# Designing a minibinder for a phosphotyrosine protein phosphatase I domain-containing protein

Our target is a phosphotyrosine protein phosphatase I domain-containing protein from a Clostridiales bacterium.

Target sequence: MKKGEKKIIFVCTGNTCRSPMAEVLLKRELSAQNLQGFFVCSAGIAARTGDSVNPKSAQVLQENGFIIEDFSASLLTEKDLEKAFAVICMTERQKDVVMDMRWQALKKAGLIGEDEIENNVYSFAELVGYEILDPYGKDIDCYRYVYNLLGAGMRSLTEKLNLPTYAKKKTRAKKQSAAEGEPSKKRGRPRKNPIQEKPAVPKKRGRPRKQPTEKKGEIDL

Starting minibinder: QSPVEEKVEQAGLTPEEKEVFEEFYRANAKFIQDPDDPNSLPFKKMSPEQLKAFVEGLAAQQQ

Predicted structure:
Amino acid sequence: MKKGEKKIIFVCTGNTCRSPMAEVLLKRELSAQNLQGFFVCSAGIAARTGDSVNPKSAQVLQENGFIIEDFSASLLTEKDLEKAFAVICMTERQKDVVMDMRWQALKKAGLIGEDEIENNVYSFAELVGYEILDPYGKDIDCYRYVYNLLGAGMRSLTEKLNLPTYAKKKTRAKKQSAAEGEPSKKRGRPRKNPIQEKPAVPKKRGRPRKQPTEKKGEIDL
Amino acid sequence: QSPVEEKVEQAGLTPEEKEVFEEFYRANAKFIQDPDDPNSLPFKKMSPEQLKAFVEGLAAQQQ
Repeated sequence: MKKGEKKIIFVCTGNTCRSPMAEVLLKRELSAQNLQGFFVCSAGIAARTGDSVNPKSAQVLQENGFIIEDFSASLLTEKDLEKAFAVICMTERQKDVVMDMRWQALKKAGLIGEDEIENNVYSFAELVGYEILDPYGKDIDCYRYVYNLLGAGMRSLTEKLNLPTYAKKKTRAKKQSAAEGEPSKKRGRPRKNPIQEKPAVPKKRGRPRKQPTEKKGEIDL
Repeated sequence: QSPVEEKVEQAGLTPEEKEVFEEFYRANAKFIQDPDDPNSLPFKKMSPEQLKAFVEGLAAQQQ
């Protein structure tokens, strides 16, 4: 994960069936919308770290042109709950569990009672209008159905999360620069140090670099 | 006319979107209407606006 990126985590129970598909589908959607500055991953409430993706999930993803390599299940961590931009659960019950886990993590970190800590835990249903059933133990057609439910909701998910974009930022900067006669621009050429939100200072680049990284809001909780 | 058909009309789908939705519904009817899973009927609970967004998402995946 690059510095300044906002982390979006899909959560299911084992991190082998639903959340791996959600992860790759949101990555595709962000790319299609030219939305940058996000790190998308997945985790499980009760994952065995290191488990492979479910073979039927892998099959459905491969049928749809995704290359599945090096996937390894991850257990959802307290640090993720404290710092992620969004944690998106497949069912309402999983959301309830994760909300409790997050509250405990914030309490341990001494962050309970601070008004600056906003909720970052959602269910898929509250964002897009339907839950994602558990395909585990069911046939490949059930996994294809789940894939289609997840994929069909990804644009609505980005809209409901109000994801700010590098492309939108760049378009605004271009517009302002054109109005001002576009100087060096924030950079143009070799990527400037992927920097992003700019420090209020800068007087240096010239250039060195690249811009930032932040996106809907900048840093999470 | 069934409640799903009424909701499809209320969603204002284009002819192409309606065709995409009808094919999806037919191909997946066993999961949408699974009698052993009351949550398998997501479209009964969707608003027309949610159904429109869902079908737009399906159509975008097929292009």

All structures and outcomes here are computed by a prediction model, and real binding may differ.

## The binder's second and fourth helices

We begin with F24L/L58E/Q61L, which scores far below the starting design. In that design, binder F24 rests on target Y145, L58 on target A152, and Q61 lies against target G151 while hydrogen bonding to target R28. The mutant gives up an aromatic ring and that bond, and puts a charge where a leucine was packed. It has no reliable pose, so any of these could be responsible.

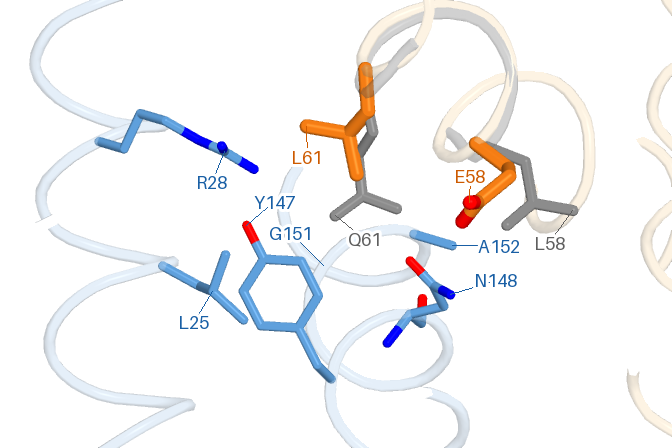
Q61L and L58E, laid onto the earlier pose near target R28, G151 and A152, with old side chains gray, new ones orange and target residues blue. Here and below, any dashes link polar atoms that lie close in one sampled model; a bond that most other predictions lack is treated as absent in the text.

With M46L/Q50L/F54E, predicted binding is much weaker, and again no placement can be trusted. Originally, binder M46 lies on target Y130, Q50 grazes target V128 and G129, and F54 covers target Y130, L149 and A152. A carboxylate on that largely nonpolar patch is the natural suspect, though it is not tested alone.

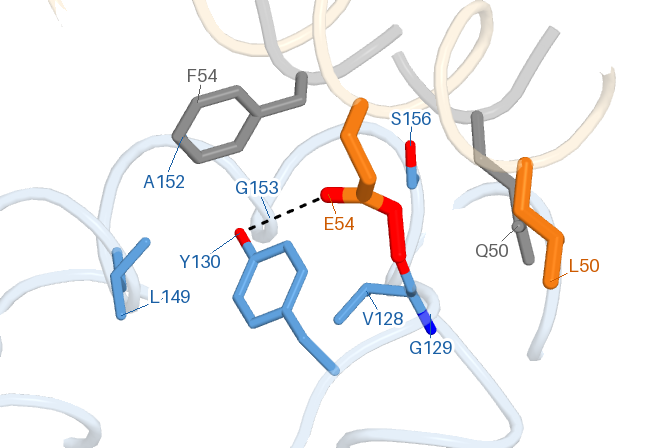
F54E and Q50L near target V128, G129, Y130, L149 and A152.

N28L/F54W is computed to be strongly unfavorable. Leucine replaces the binder's polar neighbor of target Y145, and tryptophan enlarges the ring on the Y130 patch. The larger ring may not fit, but the pose is too uncertain to tell. The starting design remains the incumbent, our best so far.

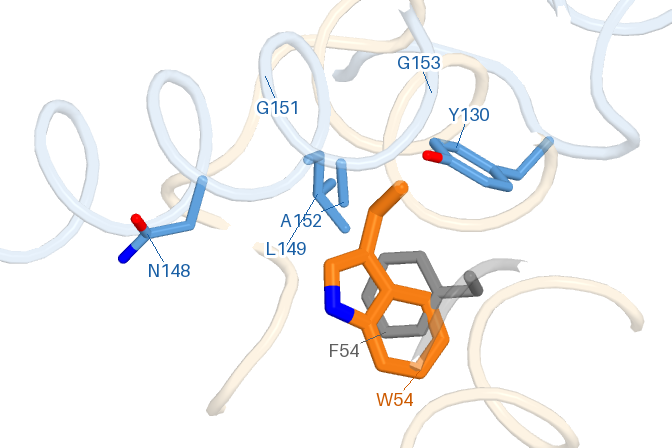
F54W, laid onto the earlier pose beside target Y130, L149 and A152.

## Around target Y130 and Y145

P42T/A60R scores above the incumbent and replaces it. In the binder's third helix, P42 only brushes target Y130 and Y145, whereas T42 packs against Y130. A60 has no lasting contact, while R60 lies against target R155, despite their shared positive charge. Binder K30 loses its salt bridge to target D141. The added packing may outweigh these costs, but we cannot divide the credit.

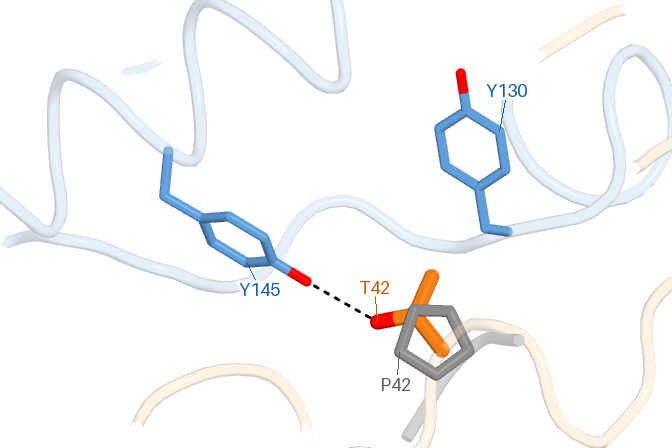
P42T beside target Y130 and Y145.

Predicted affinity is lower for N28R/K30A. Arginine keeps the binder's contact with target Y145, but alanine removes K30's salt bridge to target D139. The binder shifts, with new packing that includes F24 on target L149. Losing the positive charge beside an acidic patch plausibly matters more than those gains.

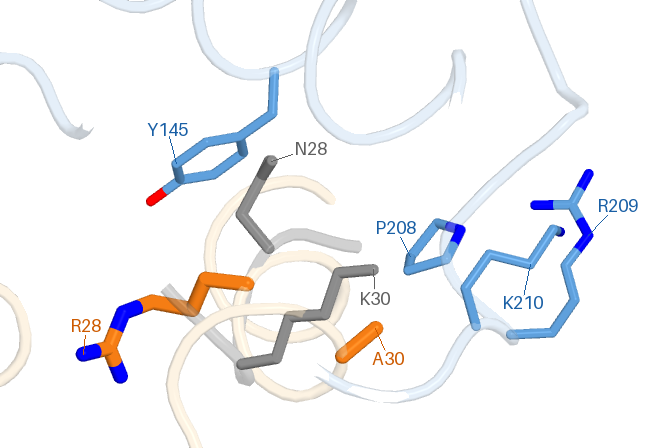
K30A and N28R near target Y145, P208, R209 and K210, with the old binder laid onto the new pose.

F24I/M46Q is predicted to diminish binding sharply. In the incumbent, F24 meets target Y145 and N148, and M46 meets target Y130. A branched side chain and a polar amide may be poor partners for those rings, although the mutant yields no dependable pose to check.

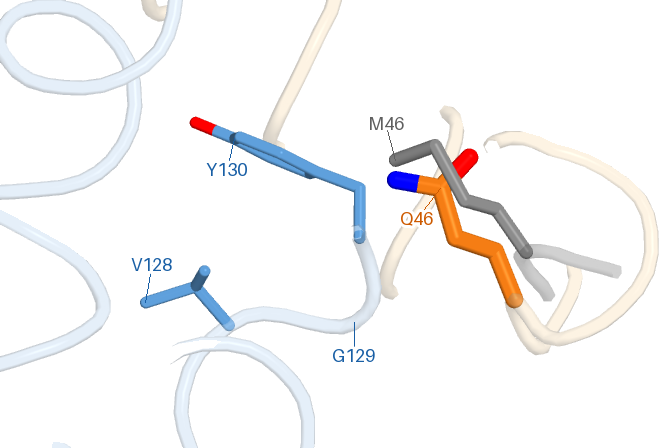
M46Q near target V128, G129 and Y130.

## Along the target helix from D141 to A152

F31Y/Q61M scores about level with the incumbent and is not kept. Binder Y31 preserves the phenylalanine's packing on target D141, C142 and Y145, adding hydrogen bonds to D139 and the backbone of C142. Binder Q61, which now hydrogen bonds to target N148 and touches G151, becomes a methionine spread across Y147, N148, G151 and A152. The extra contacts bring no net benefit.

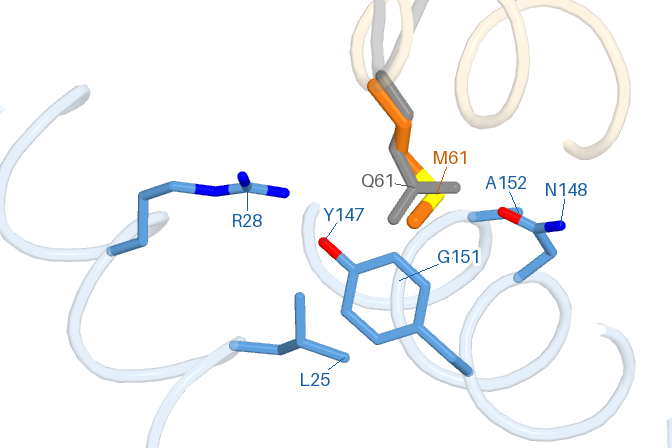
Q61M beside target Y147, N148, G151 and A152.

N39F/Q61M is predicted to boost binding and becomes the incumbent. Binder N39 hardly reaches target E131, but F39 nestles among target L133, K138, C142, Y145 and V146, a largely nonpolar site that suits a ring. M61 makes the same trade of hydrogen bond for packing that we just saw. As the pose shifts, binder K30 recovers its bridge to target D141, and F43 meets target Y145. The comparison with F31Y/Q61M points toward F39 as the useful substitution, without isolating it.

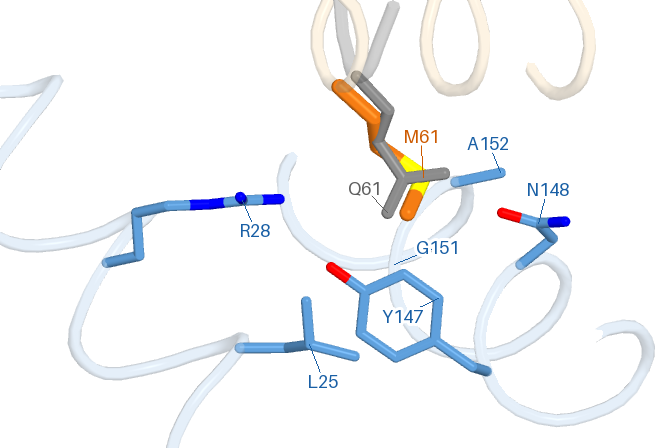
Q61M among target R28, Y147, N148, G151 and A152.

For F24Y/F54Y, predicted binding is weaker. Both rings keep their target partners, Y145 and N148 for position 24, and Y130, L149 and A152 for position 54. Binder F39 gains a backbone hydrogen bond with target Y145, but I32 leaves that tyrosine and F43 leaves target L149. The added hydroxyls may unsettle the neighboring packing.

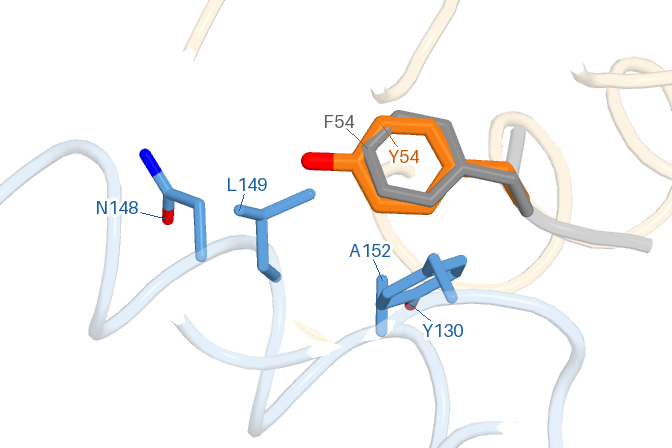
F54Y beside target Y130, N148, L149 and A152.

## The rim and the target's tail

E19A/E22K/Q50H is computed to be favorable, and all three substitutions are carried forward. Binder position 19 stays off the target. K22 reaches target L221, which E22 did not, and H50 packs on target V128 and G129, where glutamine only skimmed G129. The pose shifts, bringing binder E5 onto target I219, while L58 leaves target A152 and R60 loses a salt bridge to target E29. Broader packing may explain the gain, as might removing two negative charges.

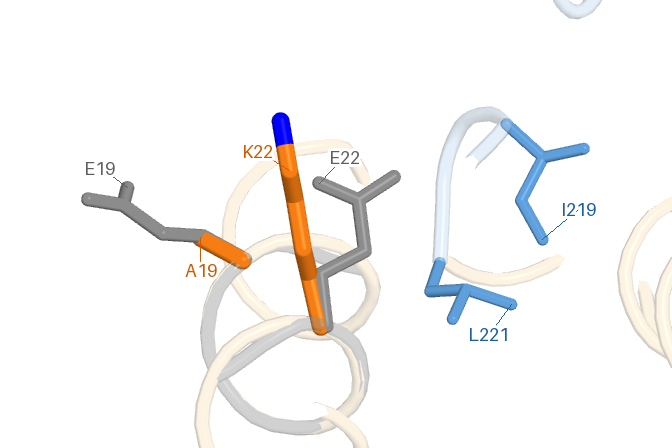
E22K and E19A near target I219 and L221, with the old binder laid onto the new pose.

E23T/L41E leaves predicted affinity essentially unchanged, so the incumbent stays. Neither binder position holds a steady contact before or after. The contacts with target I219 and L221 disappear, as does binder M61's with target N148, suggesting that none is essential.

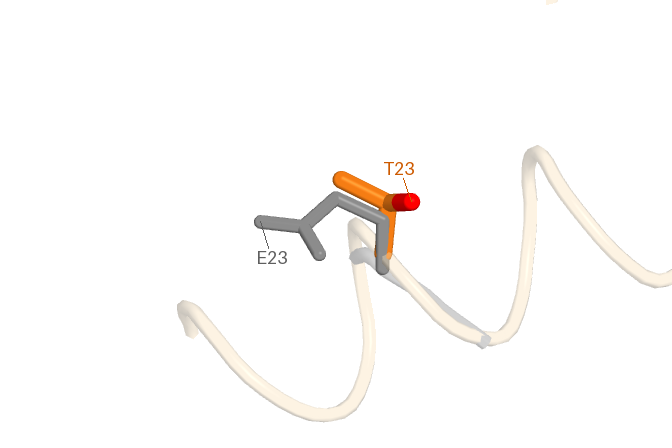
E23T, with no target residue close enough to be drawn.

K18W/R60Q scores below the incumbent. Binder K18 just reaches target L221, and tryptophan makes no stable contact. Q60 replaces the arginine's packing and like-charge pairing with a hydrogen bond to target R155, which sounds attractive. But the binder shifts and loses the same tail and N148 contacts as the previous mutant. Those losses were tolerated there, so the contacts do not readily explain the decline.

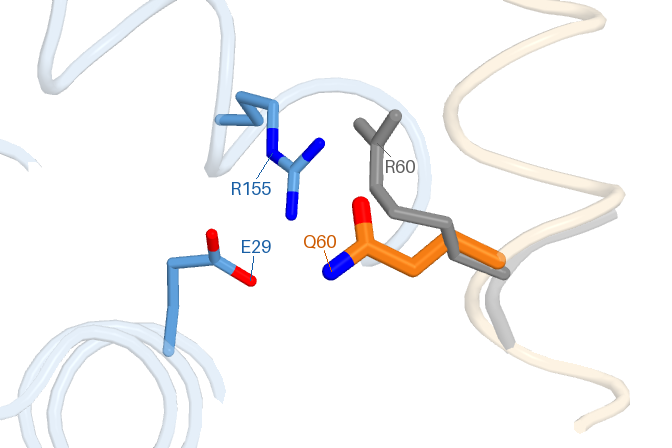
R60Q near target E29 and R155.

E49K/Q62A makes little difference to predicted binding and is set aside. Both positions, in the binder's fourth helix, stay clear of the target. The pose moves, with binder L58 trading target N148 for A152 and M61 also leaving N148, apparently at little cost.

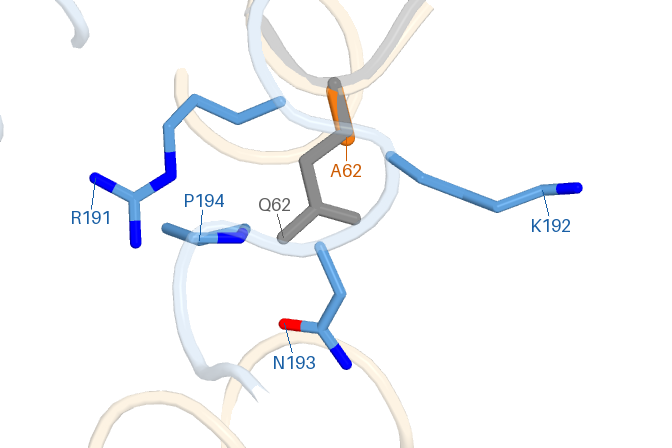
Q62A near target R191, K192, N193 and P194, with the old binder laid onto the new pose.

## The binder loop facing target Y130

I32M/M46T is computed to be unfavorable. Binder M32 keeps the isoleucine's contact with target Y145. T46 gives up the methionine's packing on target Y130 to sit on G129 and hydrogen bond to its backbone. In the shifted pose, binder F43 reaches Y130 and T42 hydrogen bonds to Y145, but K30 loses target D141. A polar contact at position 46 may be a poor exchange for covering the ring.

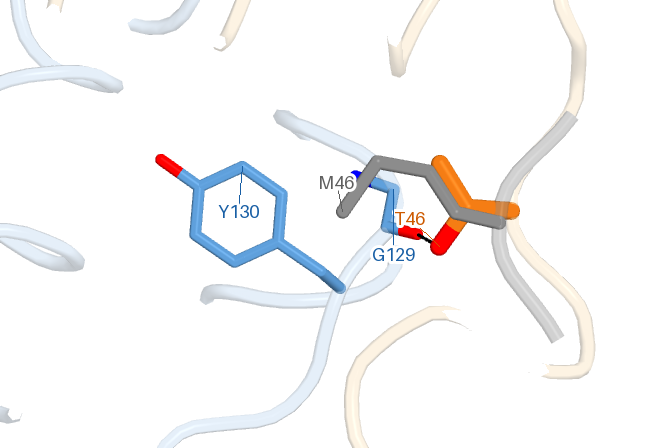
M46T beside target G129 and Y130, with the old binder laid onto the new pose.

Predicted affinity is far lower with M46R/L58F. Binder R46 also leaves target Y130 for the G129 backbone, while F58 keeps the leucine's contact with target N148. The binder moves, D37 gaining target Y145 as F24 loses N148 and the tail contacts go. Every mutant replacing M46 so far has fared worse, including the one with leucine. Methionine's particular length and flexibility may matter, though other substitutions always accompany its loss.

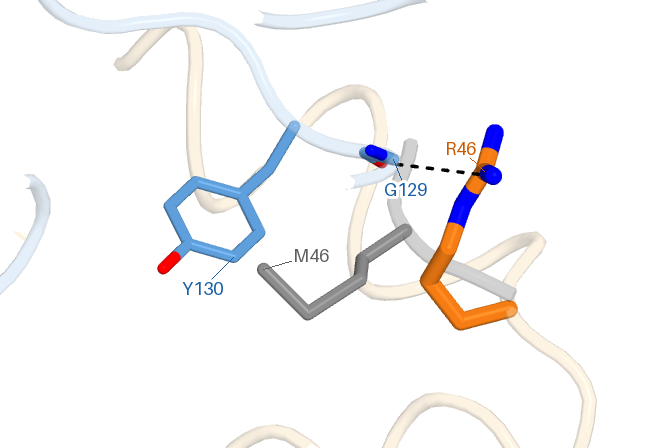
M46R beside target G129 and Y130.

## The acidic patch and target Y145

Q1G/K18M/F31K scores far below the incumbent. Binder position 1 stays away from the target, and M18 loses the lysine's faint touch on target L221. K31 still meets target C142 and Y145 but no longer packs on D141. The pose shifts, and binder K30 loses its bridges to both target D139 and D141. Since tyrosine was tolerated at position 31, a ring there may help hold K30 in place.

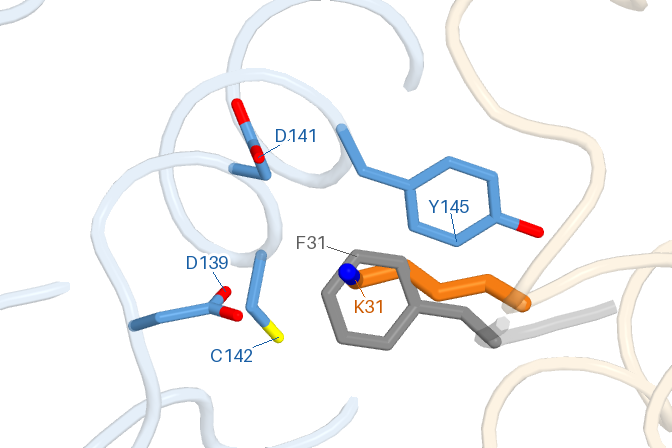
F31K near target D139, D141, C142 and Y145.

N28I/F43L is predicted to diminish binding greatly. Binder I28 still touches target Y145, but L43 loses the phenylalanine's hold on both Y145 and L149. The binder settles differently, with F39 reaching L149 and I32 leaving Y145. The missing ring is a likely cause, although every mutant replacing N28 has also done worse.

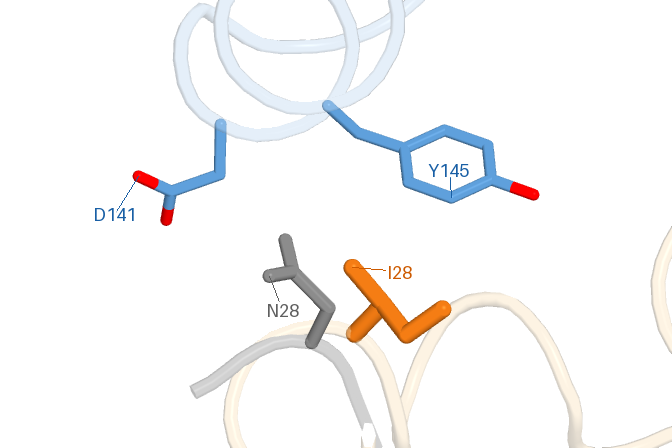
N28I beside target D141 and Y145.

## The binder's first helix

E5A/Q10E scores about the same as the incumbent and is not adopted. Binder A5 touches target I219 as the glutamate did, so that contact seems not to need a charge. E10 grazes target V201, where glutamine had no steady partner. Binder Q33 gains a hydrogen bond to the backbone of target G217, while L58 and M61 leave target N148, with no clear net effect.

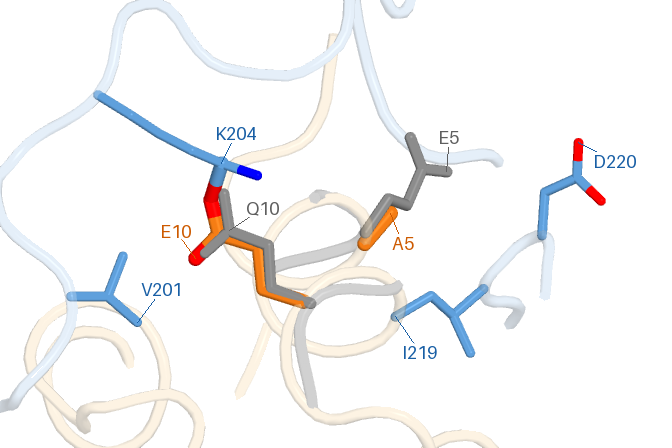
E5A and Q10E near target V201, K204, I219 and D220, with the old binder laid onto the new pose.

## What this target wants

The best design carries E19A/E22K/N39F/P42T/Q50H/A60R/Q61M. It scores far above the start, and its interface is predicted with confidence.

Final sequence: QSPVEEKVEQAGLTPEEKAVFKEFYRANAKFIQDPDDPFSLTFKKMSPEHLKAFVEGLARMQQ

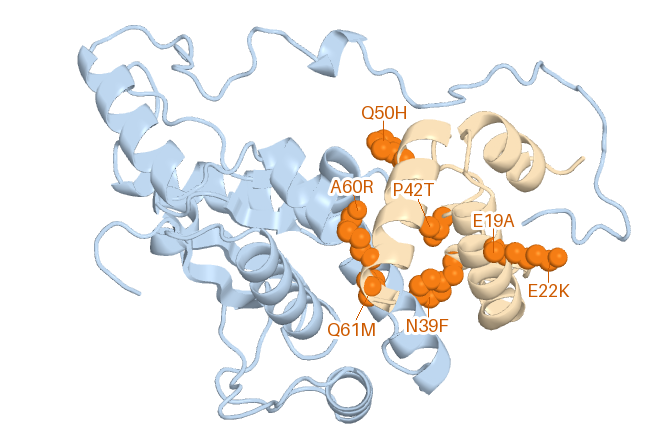
The final complex, with the target pale blue, the binder pale orange and side chains that differ from the start as orange spheres.

The predictions favor aromatic packing around target Y145, supplied by binder F24, F31, F39 and F43, with N28 and I32 alongside. F39 also fills the site by target L133 and V146. On the neighboring patch of target Y130 and L149, they favor F54 and the smaller T42, with a methionine at 46 covering Y130. Binder K30 pairs with target D139 and D141, and D37 with target K138. H50, L58, R60 and M61 extend the packing at the edges, while contacts with the target's tail appear dispensable.

The predictions argue against removing the rings at binder positions 24, 31 and 43, changing the size or polarity of F54, replacing M46 or N28, or losing K30's charge. Extra hydrogen bonds do not reliably help, particularly when they displace packing. Because every mutant combines substitutions, these preferences remain inferences about the individual positions.